The target was a DUF968 domain-containing protein from Flavobacteriaceae.

Target sequence: MKEKRIQSRKHLEFVCSLDCCIKDISCQGPIQAHHLLKPWIGSRGMGMRADDRNAIPLCFYHHAQLHTKYGNEERFFERYFRSPDYGRKLAASLWKKNN

Starting nanobody binder, numbered sequentially along the chain: QVQLVESGGGLVQAGGSLRLSCAASERISSLNLTGWFRQAPGKEREFVAAIIKLGDVTDYADSVKGRFTISRDNNKNTISLQMNSLKPEDTAVYYCAAGSLYTRIGVAERYDHWGQGTQVTVSS

The two are predicted to dock like this:
């Protein structure tokens, strides 16, 4: 039995209202909702992003850095937090606080 | 200017437990980064634990993982450190601290406001 996918505009608006999860002196540009490539809940189908429960806030600079410099979420979070699963923990926590 | 006041220190036997509290002059929900550091006589101040506003994400020094728990209590307006399975090497003055950034939270320079500290002594 497949898990129910959750889409929530309210949750994405909440995520975009938060600080960049990196929040260091390099932060630049608007906050974007980044959907985790390795979700904490649910699954990704081919060509689909994780559902909205897997969204975290990244500013434009750090969001671009993730895709262009690292290409790998776990390396990105290991670099900043020495915790490759940091994004999954954060997304789960943000969903619980807002729902 | 944020003012931080620690309490709950004291003398305890090895293997025992103690709970530290940190009261803040502002609502703790407005503090981006809060944490605990400790300093034993003749040593540098060292990181113990931190919690960030974004998602209440926590981090701990390796020496205290599994024994210590940091938490925020918005109703009491306190940041707490639950210390279990205490060892003599945990003896130190414990400081509550607050800062504004979410990375390198184990570095004392990230913290702009400090309490005056509370003594914890663990006897063997």
């Amino acid at each position: 039995m497949k898990e129910k996918r959750i889409q929530s505009r309210k949750h994405l608006e909440f995520v975009c209202s938060l600080d960049c999860c990196i929040k260091d002196i390099s932060c630049q540009g608007p906050i974007q909702a980044h959907h985790l490539l390795k979700p904490w809940i649910g699954s990704r189908g081919m060509g689909m992003r994780a559902d909205d429960r897997n969204a975290i806030p990244l500013c434009f600079y750090h969001h671009a850095q993730l895709h262009t410099k690292y290409g790998n979420e776990e390396r990105f979070f290991e670099r900043y937090f020495r915790s490759p699963d940091y994004g999954r923990k954060l997304a789960a926590s943000l969903w619980k606080k807002n729902n | 200017q944020v003012q931080l006041v620690e309490s709950g220190g004291g003398l305890v036997q090895a293997g025992g437990s103690l709970r530290l509290s940190c009261a803040a002059s502002e609502r703790i929900s407005s503090l981006n980064l809060t944490g605990w550091f400790r300093q034993a006589p003749g040593k540098e101040r060292e990181f113990v634990a931190a919690i960030i506003k974004l998602g209440d994400v926590t981090d701990y020094a390796d020496s205290v993982k599994g024994r210590f728990t940091i938490s925020r209590d918005n109703n009491k307006n306190t940041i707490s450190l639950q210390m279990n399975s205490l060892k003599p090497e945990d003896t130190a003055v414990y400081y509550c601290a607050a800062g504004s950034l979410y990375t390198r939270i184990g570095v004392a320079e990230r913290y702009d406001h400090w309490g005056q500290g509370t003594q914890v002594t663990v006897s063997s």

Nothing was tested in the laboratory, and all structures and binding outcomes were computed.

## Candidate 1

Leu101Glu replaced a binder CDR3 residue that packed against target Lys23 and Asp24. Predicted affinity decreased relative to the starting design, which remained the parent. Glu101 only grazed Lys23, and binder Tyr102 lost its backbone hydrogen bond to that residue, although binder Ile52 gained contact with target Tyr86. A carboxylate probably suited the neighborhood of Asp24 poorly.

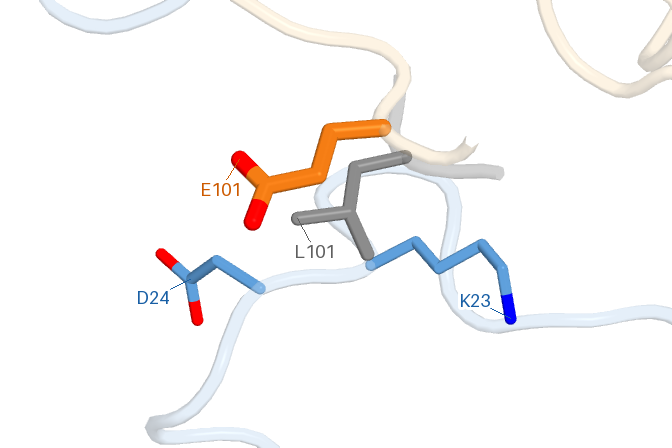
Leu101Glu beside target Lys23 and Asp24, with the old side chain gray, the new one orange and target residues blue. These views use one predicted model apiece and draw its polar contacts as dashes; some don't hold up in repeat predictions, and the text doesn't count them.

## Candidate 2

Val57Ala shortened a CDR2 side chain resting on target Tyr86. The substitution improved predicted affinity, and this candidate became the parent. Ala57 kept the contact, so a methyl group apparently sufficed, but the contacts did not explain the gain.

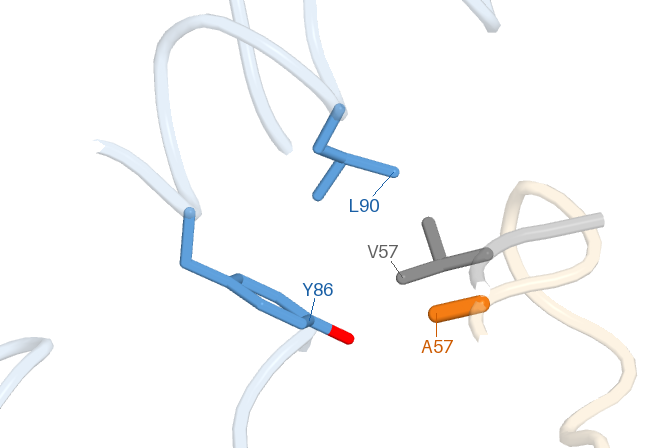
Val57Ala with target Tyr86 and Leu90.

## Candidate 3

Arg104Leu removed a positive CDR3 charge lying near target Arg79. The binder was expected to bind less tightly, and the parent was kept. Leu104 made no stable contact, and binder Tyr102 stopped packing against target Cys21. That loss may have outweighed any relief of charge repulsion.

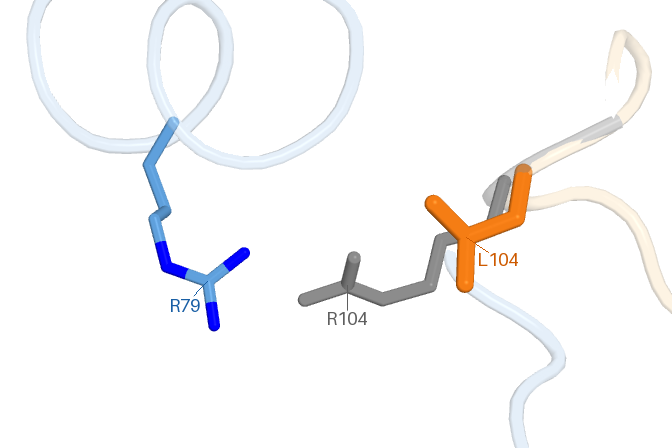
Arg104Leu with target Arg79.

## Candidate 4

Asp59Gly in CDR2 was combined with Ile105Pro and Val107Arg in CDR3, all at positions without stable target contacts. The candidate was predicted to bind far more weakly and was dropped. It could not be placed reliably on the target, and the parent's contacts offered no explanation.

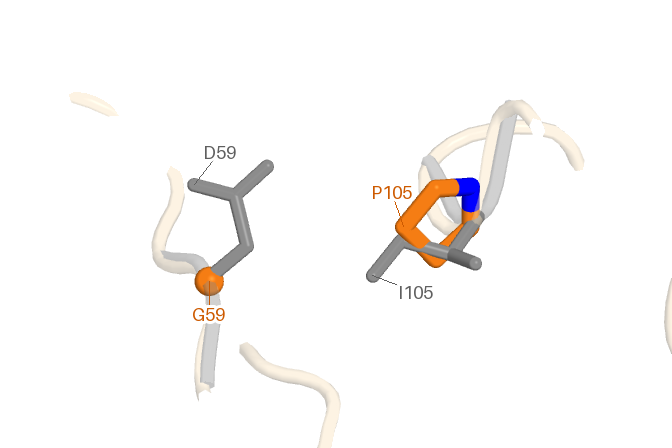
Ile105Pro and Asp59Gly overlaid on the parent's pose, with no target residue near enough to draw.

## Candidate 5

Thr103Ala trimmed a CDR3 residue packed against target Ile22, Tyr80 and Phe81. Predicted affinity fell sharply, and the parent stood. No dependable binding mode emerged, perhaps because this version of the loop relied on threonine to fill that hydrophobic patch.

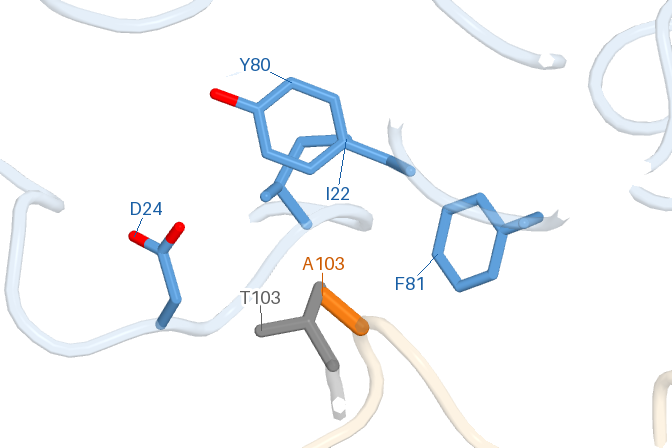
Thr103Ala with target Ile22, Asp24, Tyr80 and Phe81.

## Candidate 6

Thr103Ala, at the same patch, was paired with Ile105Pro, where isoleucine had no stable contact. The pair improved predicted affinity and was carried forward. Ala103 formed a backbone hydrogen bond with target Ile22 and packed against Ile22, Asp24 and Tyr80. Pro105 packed against target Phe81, as did binder Ile52 and Tyr102. Binder Asp62 gained a salt bridge to target Arg82, while binder Leu54 left target Pro57.

Proline was the only difference from candidate 5. It may have shaped the loop so that alanine sat closely against the target, while taking over the Phe81 contact.

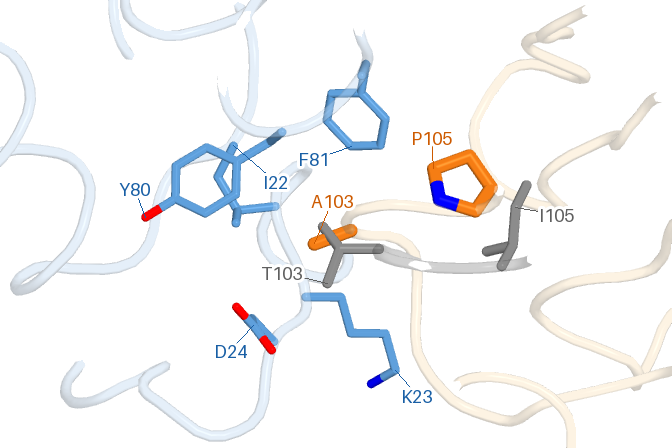
Thr103Ala and Ile105Pro with target Ile22, Lys23, Asp24, Tyr80 and Phe81.

## Candidate 7

Arg104Leu was applied to the new parent, where Arg104 packed against target Tyr80 and shared a backbone hydrogen bond with it. The binder was expected to bind about as tightly, and the parent was retained. Leu104 preserved both interactions, although binder Ala103 and Arg110 lost contact with target Asp24. Anchoring through the backbone probably made this position more tolerant than before.

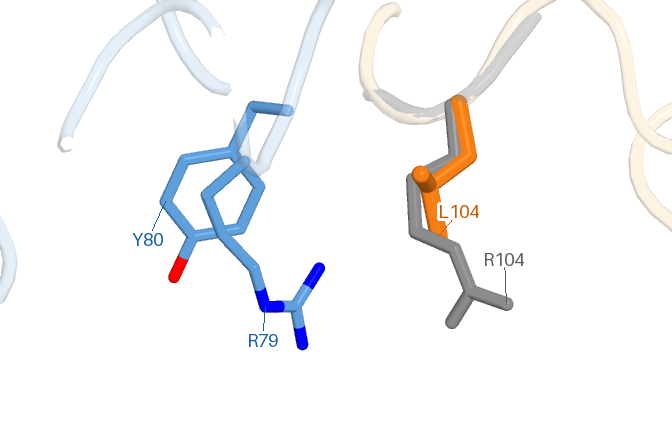
Arg104Leu with target Arg79 and Tyr80.

## Candidate 8

Ile52Ala, Leu101Phe and Arg110Asn were combined. Ile52 had packed against target Phe81 and Tyr86, Leu101 against Lys23 and Asp24, and Arg110 had formed a salt bridge with Asp24. Predicted binding was far weaker, and the set was discarded. The modelled placement was uncertain. Lost hydrophobic bulk or lost charge pairing could have contributed.

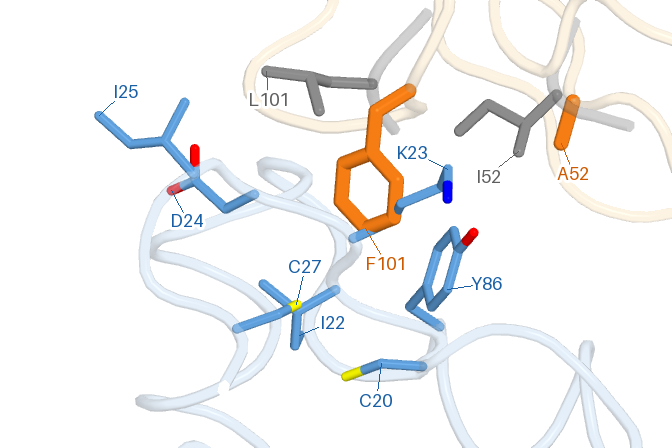
Leu101Phe and Ile52Ala overlaid on the parent's pose, near target Lys23, Asp24 and Tyr86.

## Candidate 9

Leu101Gly removed the side chain lying on target Lys23 and Asp24, while Ala103Thr restored threonine against target Ile22, Asp24 and Tyr80. Predicted affinity decreased greatly, and neither was kept. No reliable complex resulted. Glycine may have sacrificed packing, or threonine may have crowded the proline-containing loop.

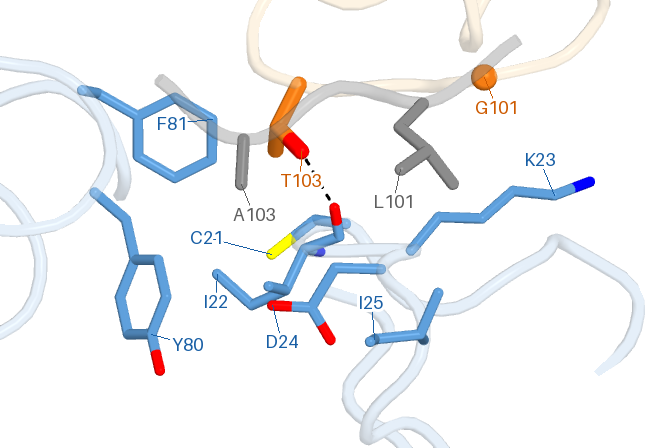
Ala103Thr and Leu101Gly with target Ile22, Lys23, Asp24 and Tyr80.

## Candidate 10

Leu54Thr altered the CDR2 residue packed against target Leu18, Cys21 and Leu90. It severely weakened predicted affinity and was rejected. The binder had no well-defined placement, probably because the shorter, more polar threonine could not fill this hydrophobic site.

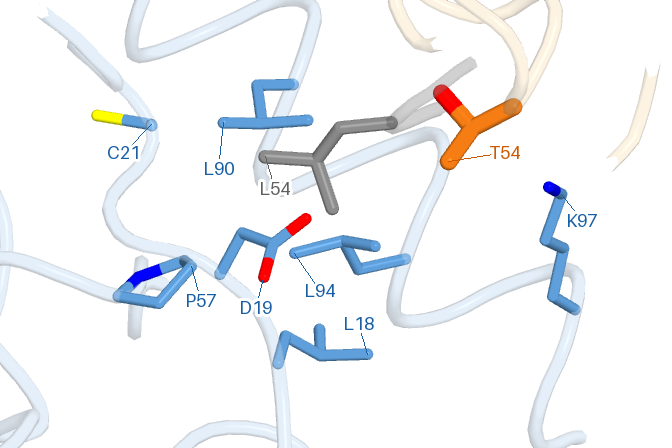
Leu54Thr overlaid on the parent's pose, near target Leu18, Cys21 and Leu90.

## Candidate 11

Leu54Met changed the same hydrophobic contact, and Arg110His replaced the salt-bridge partner of target Asp24. The binder was expected to bind much less tightly, so the parent stayed. No credible pose was found. Flexible methionine may have fitted less well than leucine, and histidine is shorter than arginine and mostly uncharged, but their effects were not separated.

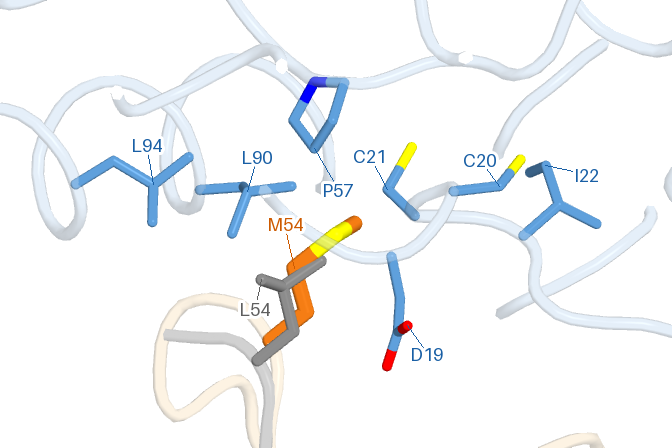
Leu54Met overlaid on the parent's pose, near target Cys21, Pro57 and Leu90.

## Candidate 12

Ile52Arg, Gly55Asn and Leu101Tyr were introduced together. Ile52 had contacted target Phe81 and Tyr86, the Gly55 backbone had hydrogen-bonded to target Ser93, and Leu101 had lain on target Lys23 and Asp24. The candidate was predicted to bind far more weakly and was set aside. Its placement was unresolved. A charge against the aromatic patch or crowding at position 55 were plausible causes.

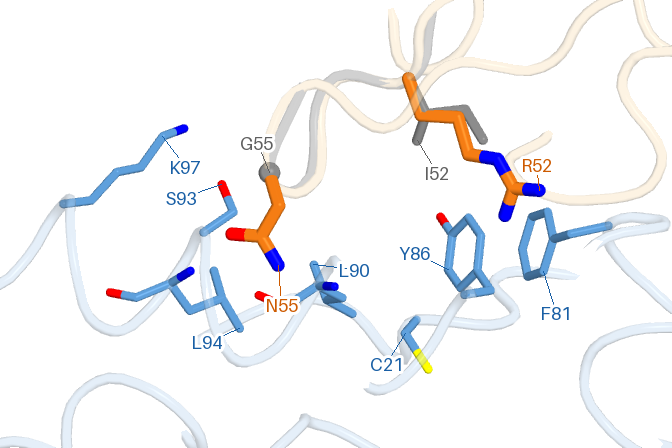
Gly55Asn and Ile52Arg overlaid on the parent's pose, near target Phe81, Tyr86 and Ser93.

## Candidate 13

Gly55Asp, Ala57Leu and Ser100His enlarged residues that, respectively, bonded to target Ser93, packed against Tyr86 and brushed Lys23. Predicted affinity dropped steeply, and none was adopted. No trustworthy pose remained. Added CDR2 bulk may have clashed with the target helix, consistent with the earlier preference for alanine over valine.

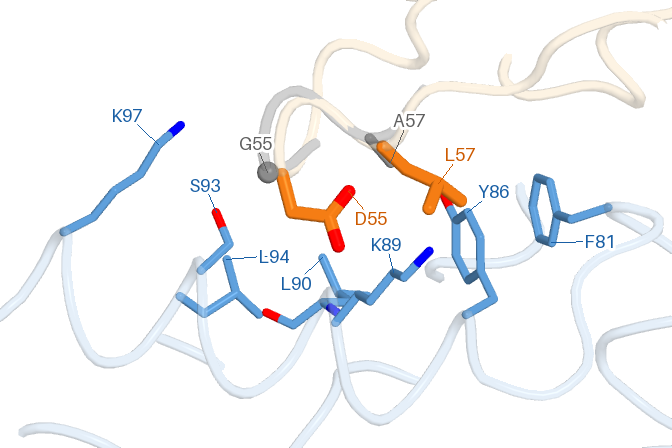
Gly55Asp and Ala57Leu overlaid on the parent's pose, near target Tyr86, Leu90 and Ser93.

## Candidate 14

Ile52Ser, at the contact with target Phe81 and Tyr86, accompanied Tyr102Val. Tyr102 had hydrogen-bonded to target Asp19 and the Lys23 backbone, and packed against both, as well as Cys21 and Phe81. The pair greatly weakened predicted affinity and was discarded. The complex was poorly defined, probably because both smaller side chains gave up packing, though neither was tested alone.

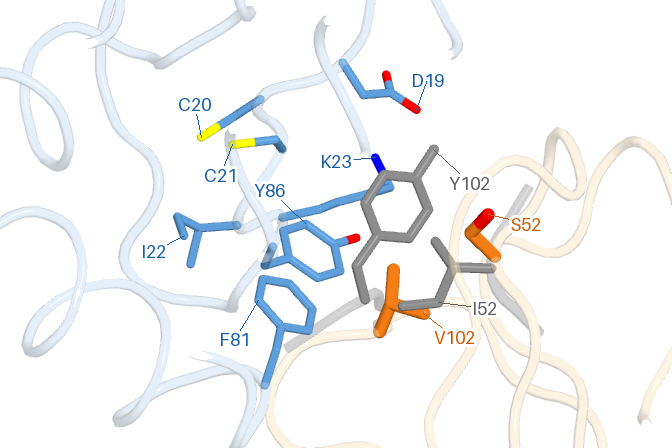
Tyr102Val and Ile52Ser overlaid on the parent's pose, near target Asp19, Lys23, Phe81 and Tyr86.

## Candidate 15

Asp59Tyr, at a marginal contact with target Phe81, joined Leu101Tyr and Tyr102Glu, which faced the target loop from Asp19 to Asp24. The binder was expected to bind far less tightly, leaving the parent in place. No consistent placement emerged. Glutamate removed an aromatic ring and may have repelled Asp19, although the other substitutions could have contributed.

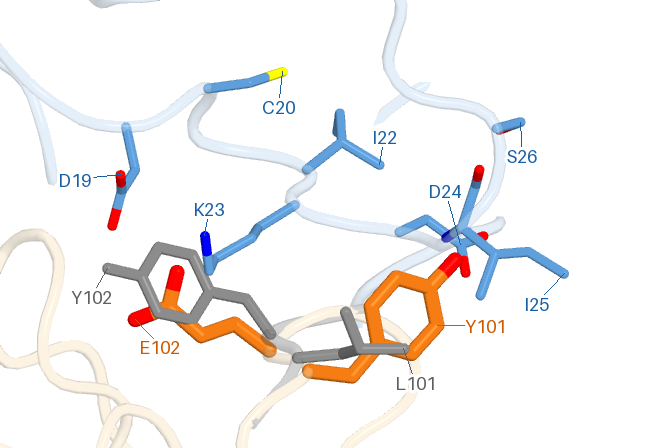
Tyr102Glu and Leu101Tyr overlaid on the parent's pose, near target Asp19, Lys23 and Asp24.

## Candidate 16

Gly55Ser added a small side chain where the backbone bonded to target Ser93. The candidate was predicted to bind about as strongly as before and was not adopted. Ser55 instead hydrogen-bonded to and packed against target Tyr86, and the binder's Leu54 backbone bonded to target Lys97. However, binder Ala103 and Arg110 lost target Asp24, and Pro105 lost target Phe81. Gains in CDR2 apparently offset losses in CDR3.

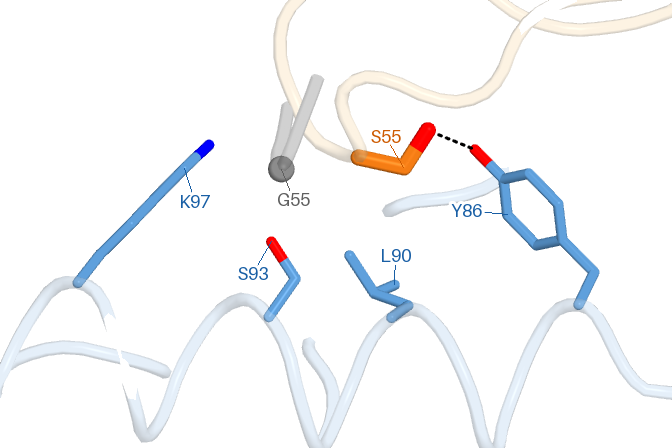
Gly55Ser with target Tyr86, Leu90, Ser93 and Lys97.

## Candidate 17

Ser100Arg and Leu101Lys replaced residues that, respectively, grazed target Lys23 and packed against Lys23 and Asp24. Predicted affinity decreased sharply, and the parent was kept. The binder could not be positioned reliably, possibly because Lys23 repelled the added positive charges.

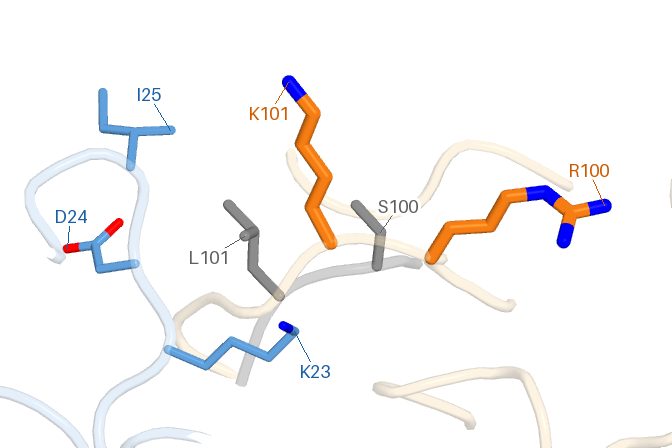
Leu101Lys and Ser100Arg overlaid on the parent's pose, near target Lys23, Asp24 and Ile25.

## Candidate 18

Leu101Tyr, Arg104Tyr and Val107Arg were combined in CDR3. Leu101 had contacted target Lys23 and Asp24, Arg104 had engaged target Tyr80, and Val107 had no stable partner. The set improved predicted affinity and became the parent. Tyr101 extended its packing to target Ile25. Tyr104 kept the Tyr80 interactions and added a hydrogen bond to target Arg79, while Arg107 made no lasting contact.

The tyrosines offered a plausible explanation, but no substitution was isolated. The result suggested that Tyr101 had not itself caused the losses in candidates 12 and 15.

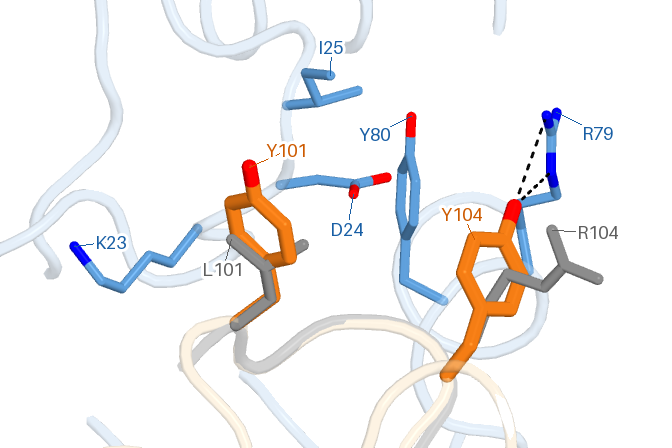
Arg104Tyr and Leu101Tyr with target Lys23, Asp24, Ile25, Arg79 and Tyr80.

## Candidate 19

Gly55Leu placed a branched side chain at the backbone contact with target Ser93. The binder was expected to bind much less tightly, and the substitution was rejected. No convincing pose was obtained. Since serine had been tolerated, leucine was probably too large to fit against the target helix.

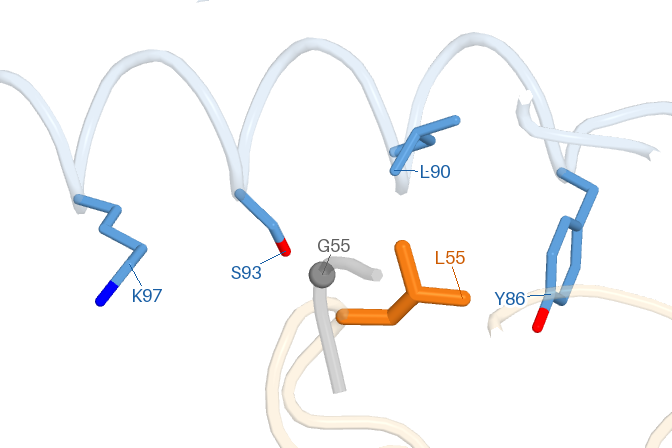
Gly55Leu with target Tyr86, Leu90, Ser93 and Lys97.

## Final design and target preferences

Candidate 18 was the best overall, carrying Val57Ala, Leu101Tyr, Thr103Ala, Arg104Tyr, Ile105Pro and Val107Arg. It was predicted to bind far better than the starting design, with a confidently modelled interface.

Final sequence: QVQLVESGGGLVQAGGSLRLSCAASERISSLNLTGWFRQAPGKEREFVAAIIKLGDATDYADSVKGRFTISRDNNKNTISLQMNSLKPEDTAVYYCAAGSYYAYPGRAERYDHWGQGTQVTVSS

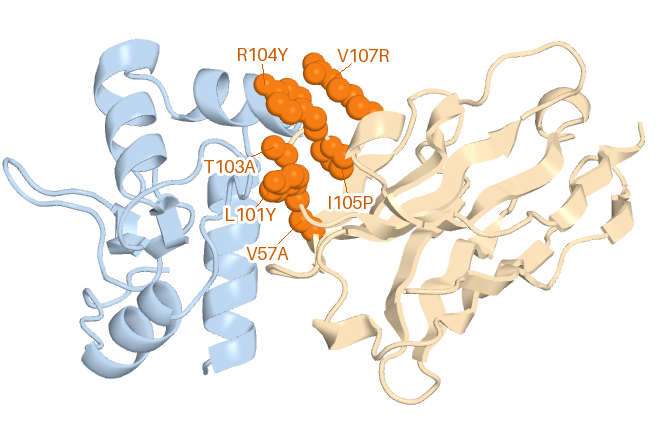
The final complex, with the target pale blue, the binder pale orange and the changed side chains as orange spheres.

In binder CDR2, the predictions favored hydrophobic Ile52 against target Phe81, and Leu54 against target Leu18, Cys21 and Leu90. Small residues suited the helix bearing target Tyr86 and Ser93: glycine or serine at binder position 55 and alanine at 57.

In CDR3, they favored uncharged bulk at 101, over target Lys23 to Ile25, and Tyr102 against target Asp19, Cys21, Lys23 and Phe81. Ala103 was favored only with Pro105, and Tyr104 reached target Arg79. The backbones of binder residues 102, 103 and 104 bonded to target Lys23, Ile22 and Tyr80, respectively. Salt bridges joined binder Asp56, Asp59 and Arg110 to target Lys97, Arg82 and Asp24, though their individual value was not established.

The predictions disfavored threonine at 54, leucine at 55 and glutamate at 101. Less certainly, because these came only in combinations, they argued against replacing Ile52 or Tyr102, enlarging Ala57, or adding positive charge beside target Lys23.